# Tuning a minibinder against a Pseudomonas AMP-binding protein

Our target was an AMP-binding protein from an unclassified Pseudomonas, possibly just one domain of it. The site centred on a largely hydrophobic helix, V18 to A30, with R16 just before it and strands carrying W34 and W75 nearby.

The target sequence: AAGVGSDNIVPVCMERSVEMVVALLGIVHAGAAWLPLDPELPTTRLAFLIEDADAKVTLTQAQWLSRLPVGHQAWTLDALPQASA

We began with this helical, 73-residue minibinder: MSAEEEIRRRIRELLASPEIFRELVRIARESEDVEEMFRKVEELLRRKFGDSEILRRFKRRKERFLRFSGLLQ

Every structure and binding effect here was computed, not measured at the bench. Each trial modified the best design so far, which I'll call the baseline.

## Trial 1: V34L

V34L, applied to this binder, yielded a tighter predicted binder. In helix 3, valine had only grazed the target's R16. The longer leucine settled against it, perhaps using arginine's aliphatic stem, although binder I11 lost target L77. We kept it.

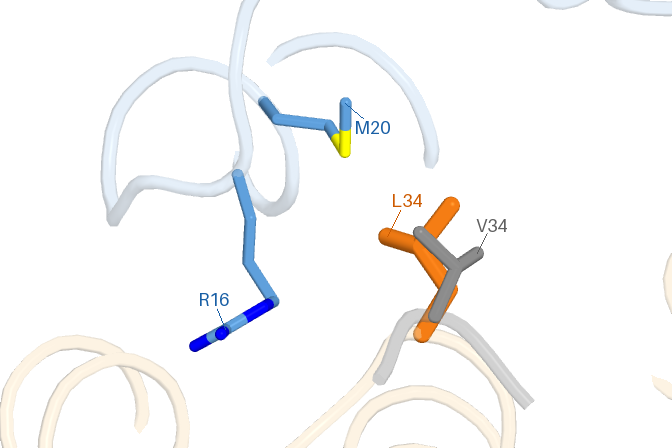
V34L beside target R16 and M20, with the old side chain gray, the new one orange and target residues blue. In every panel, a dashed line is a polar contact in that particular model; the text counts only contacts that most of the models share.

## Trial 2: R8F

Relative to the baseline, R8F raised predicted affinity. This helix 1 position moved from the target's W75 to L80 and P81, nonpolar neighbours that plausibly suited a phenyl ring better than a charge. Binder I11 also gained target A23 and L77, and binder R12 hydrogen-bonded to L80's backbone. F8 stayed.

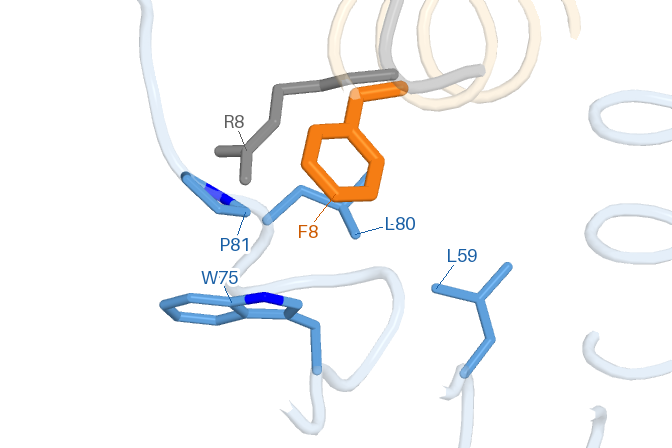
R8F with target L59, W75, L80 and P81.

## Trial 3: F8W and A28M

Given F8W and A28M, the variant was expected to fall far short of the baseline in binding. Tryptophan reached the target's W75 and L77 but left P81, while methionine, in helix 2, added R16. Binder R12 lost its hydrogen bonds to the target backbone. Either larger side chain may have crowded the interface, and we kept neither.

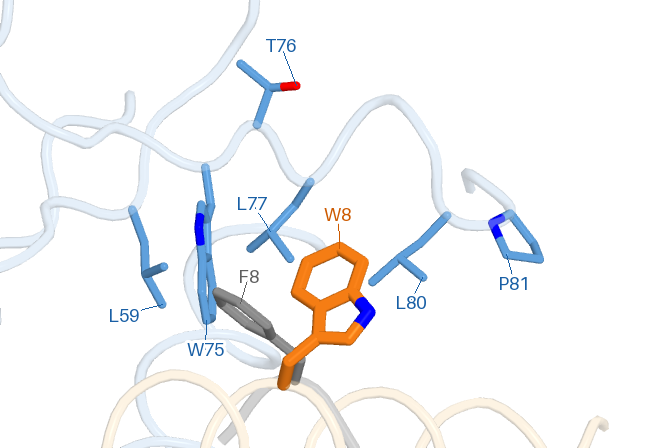
F8W with target L59, W75, T76, L77, L80 and P81.

## Trial 4: L15K

L15K produced a looser predicted binder. Leucine, in helix 1, had rested on the target's V22. Lysine lay against L80 instead, and binder L14 lost V22 too. Uncovering that valine without gaining a hydrogen bond may have been a poor trade, so L15 remained.

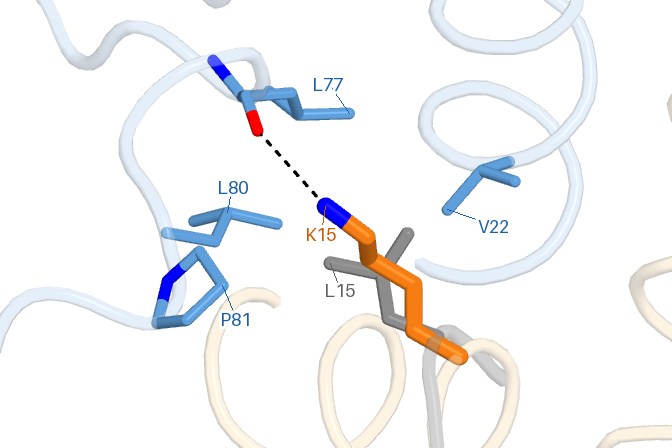
L15K with target V22, L77, L80 and P81.

## Trial 5: E4V and E6Y

Together, E4V and E6Y lowered predicted affinity. In helix 1, position 4 exchanged the target's K56 for W75, and tyrosine added the target's V4 to its A30 contact. Binder R10, however, lost its hydrogen bond to target H29, a possible cost. Both substitutions were dropped.

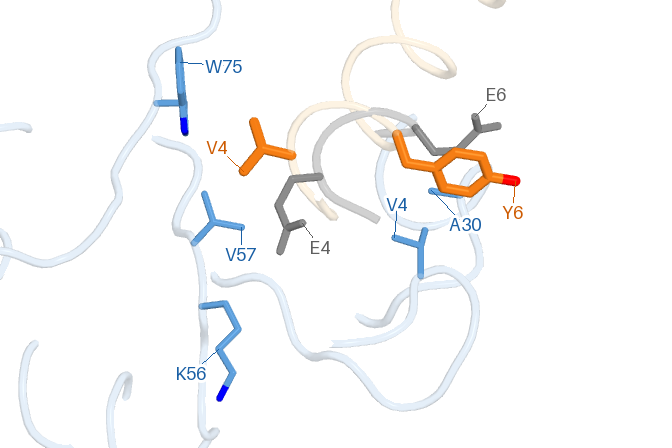
E4V and E6Y with target V4, A30, K56, V57 and W75.

## Trial 6: E4K, F38V and L45P

With E4K, F38V and L45P, binding was expected to fall far below the baseline. The originals had touched the target's K56 and V57, L24, and L25, respectively, but the variant could not be placed reliably. Proline may have disrupted helix 3, or valine left a cavity there. We discarded all three.

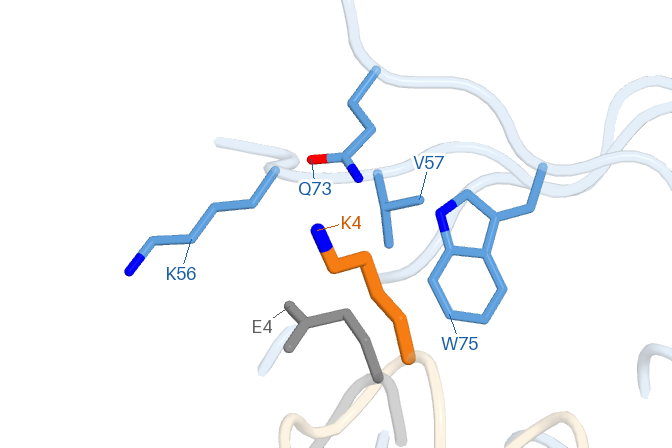
E4K with target K56, V57, Q73 and W75.

## Trial 7: E4R, L24I and R61S

E4R, L24I and R61S yielded a tighter predicted binder. The pose shifted, with arginine lying against the target's W75 and binder F8 moving onto L59 and W75. Isoleucine, in helix 2, added target V22 to V21 and L25. Serine, in helix 4, gave up target V28 and A33 but hydrogen-bonded to W34's backbone. Any of these could have helped, and all three went forward.

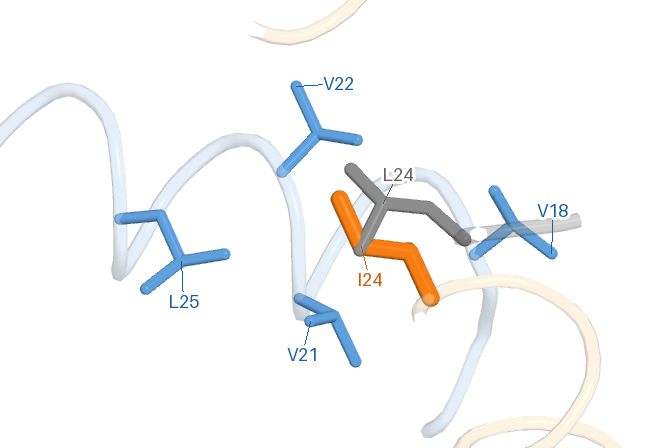
L24I with target V18, V21, V22 and L25.

## Trial 8: L15R and I54V

Against that new baseline, L15R and I54V raised predicted affinity. Arginine retained leucine's contact with the target's L80 and hydrogen-bonded to D78's backbone, something lysine had not done in the earlier pose. Valine, in helix 4, kept target H29 but lost V28. The hydrogen bond offered a tempting explanation, but neither substitution was tested alone. We adopted both.

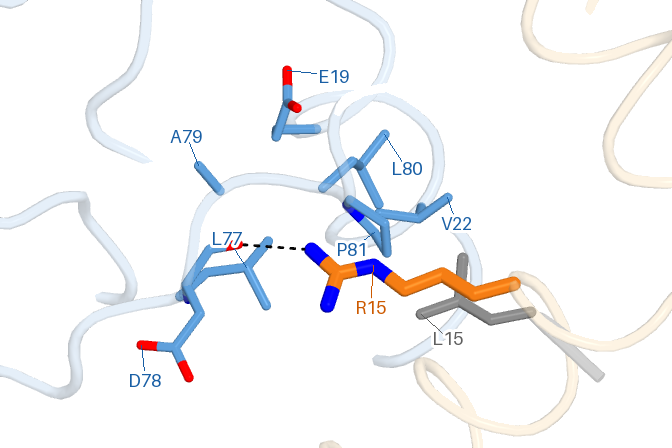
L15R with target E19, V22, L77, D78, A79, L80 and P81.

## Trial 9: E36D and F65Y

Given E36D and F65Y, the variant was expected to roughly equal the baseline in binding. Neither acid at position 36, in helix 3, held a steady target contact. Either ring at 65, in helix 4, met the target's P36, so the hydroxyl apparently added little. The baseline stood.

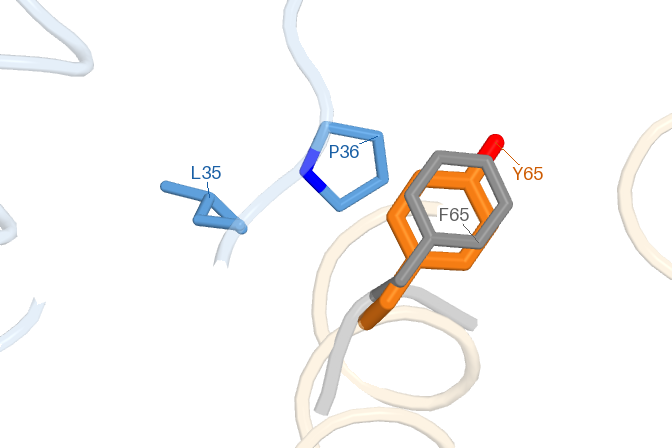
F65Y with target L35 and P36.

## Trial 10: R15P

R15P yielded a far looser predicted binder, with no trustworthy placement on the target. Proline could not reproduce arginine's hydrogen bond to target D78 and, lacking a backbone NH, probably distorted helix 1. R15 stayed.

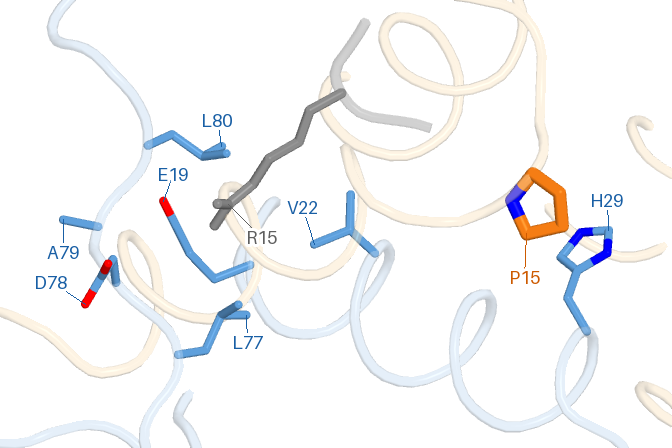
R15P, laid onto the earlier design's pose, with target E19, V22, H29, L77, D78, A79 and L80.

## Trial 11: V41T

V41T kept predicted affinity near baseline. In helix 3, threonine held the target's L25 but lost V21, while binder R57 gained a hydrogen bond to target V28's backbone. Its valine-like shape may explain the tolerance. We retained valine.

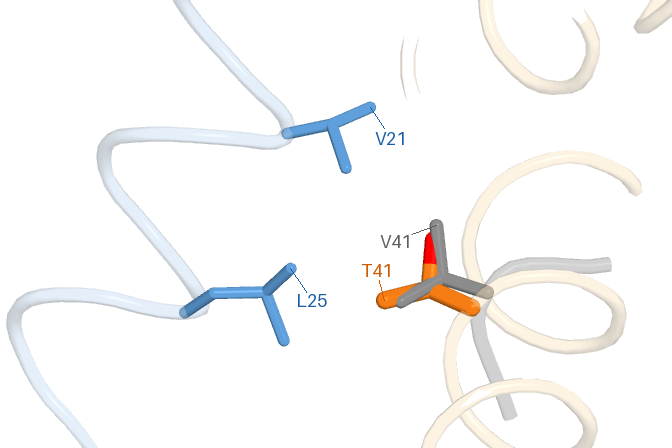
V41T with target V21 and L25.

## Trial 12: I7E, I11L and F38Y

With I7E, I11L and F38Y, the variant was expected to bind far more weakly than the baseline. I7 had touched the target's I27; I11 its V22, A23 and L77; and F38 its M20, L24, W34 and P36. The binder took a different pose, in which none of the replacements made steady contact. Polar groups on this hydrophobic face were plausible culprits, though leucine's shape could also have mattered. None was kept.

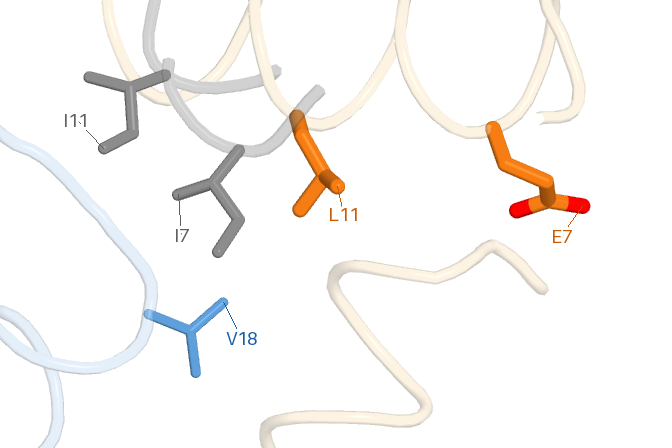
I11L and I7E, with the old binder laid onto the new pose and target V18 drawn.

## Trial 13: S31A

S31A gave a predicted binder essentially equivalent to the baseline. This loop residue hydrogen-bonded to the target's R16 through its own backbone, which alanine did too, so the hydroxyl seemed dispensable. We left serine in place.

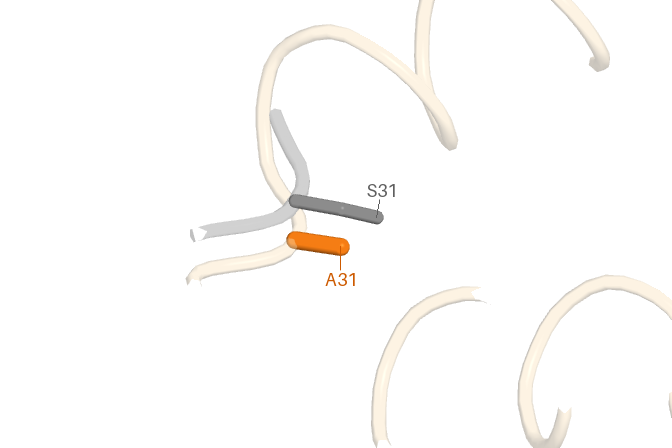
S31A, with no target residue close enough to be drawn.

## Trial 14: E32K and V41T

E32K and V41T left predicted affinity about at baseline. The loop's backbone bond to the target's R16 survived the charge reversal, presumably because it needed no side chain. Threonine again kept target L25 and lost V21. Neither went forward.

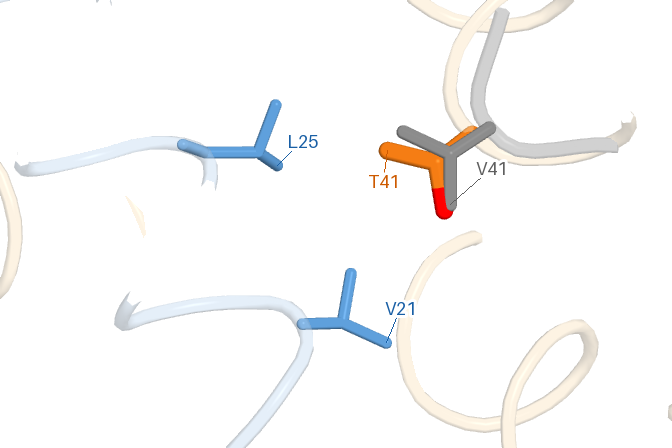
V41T with target V21 and L25.

## Trial 15: E6D, M37D and F65M

Given E6D, M37D and F65M, binding was expected to fall short of the baseline. Positions 6 and 65 still touched the target's A30 and P36, respectively. Aspartate 37, in helix 3, formed a salt bridge with target R16 but abandoned M20 and V21, and binder E32 lost its bond to R16. The ion pair may not have repaid those losses. We dropped all three.

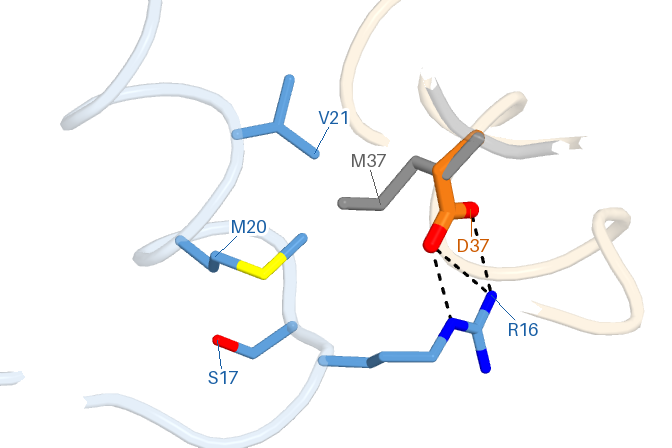
M37D with target R16, S17, M20 and V21.

## Trial 16: L34V

L34V yielded a predicted binder about as tight as the baseline. Valine lost the target's M20 but now sat properly against R16. Leucine's early advantage may therefore have depended on a setting where valine scarcely reached that arginine. L34 remained.

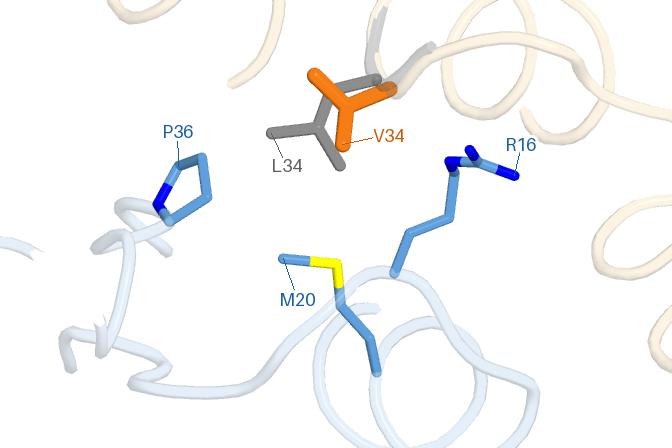
L34V with target R16, M20 and P36.

## Trial 17: L14I

L14I held predicted affinity near baseline. Both isomers met the target's L25 from helix 1, suggesting that branching mattered little here. Binder I7 gained target A30 while I11 lost A23. We retained leucine.

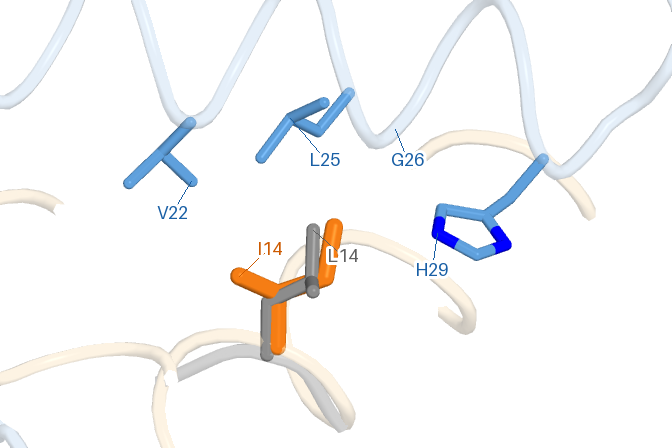
L14I with target V22, L25, G26 and H29.

## What this target wants from a binder

The best design came from trial 8 and carried E4R, R8F, L15R, L24I, V34L, I54V and R61S. It had a confidently modelled interface and was predicted to bind far better than the start.

Its sequence: MSAREEIFRRIRELRASPEIFREIVRIARESEDLEEMFRKVEELLRRKFGDSEVLRRFKRSKERFLRFSGLLQ

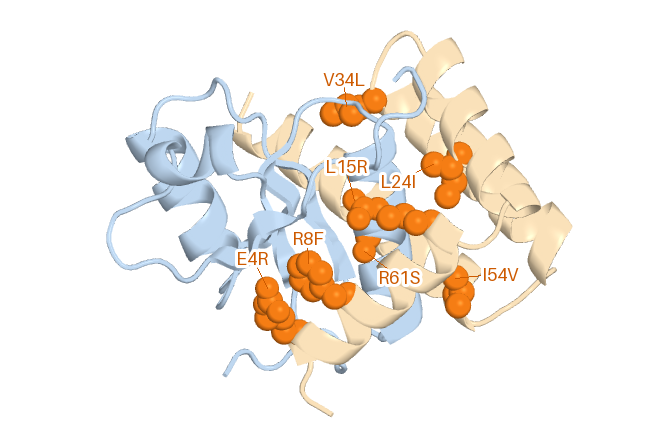
The final complex, with the target pale blue, the binder pale orange and side chains that differ from the start as orange spheres.

So what did the predictions favor? Chiefly, hydrophobic cover for the target's helix, supplied by binder I7, I11, L14, F21, I24, M37, F38, V41, L45 and F58, although several of these were never varied. Phenylalanine at binder position 8, finally beside target L59 and W75, had the clearest support from a single substitution.

Around that core, the favored design placed binder R4 against target W75, while R15 and S61 hydrogen-bonded to the target backbone at D78 and W34. All three arrived alongside other changes. Target R16 was held by the binder's backbone at 31 and 32 and by nonpolar side chains at 34 and 37. Conservative changes at binder positions 14, 31, 34 and 41 were tolerated.

The predictions argued against proline or lysine at binder position 15. More tentatively, since these came in combinations, they disfavored proline at 45, added bulk at 8 and 28, a smaller or more polar residue at 38, and acids in place of the hydrophobic side chains at 7 and 37.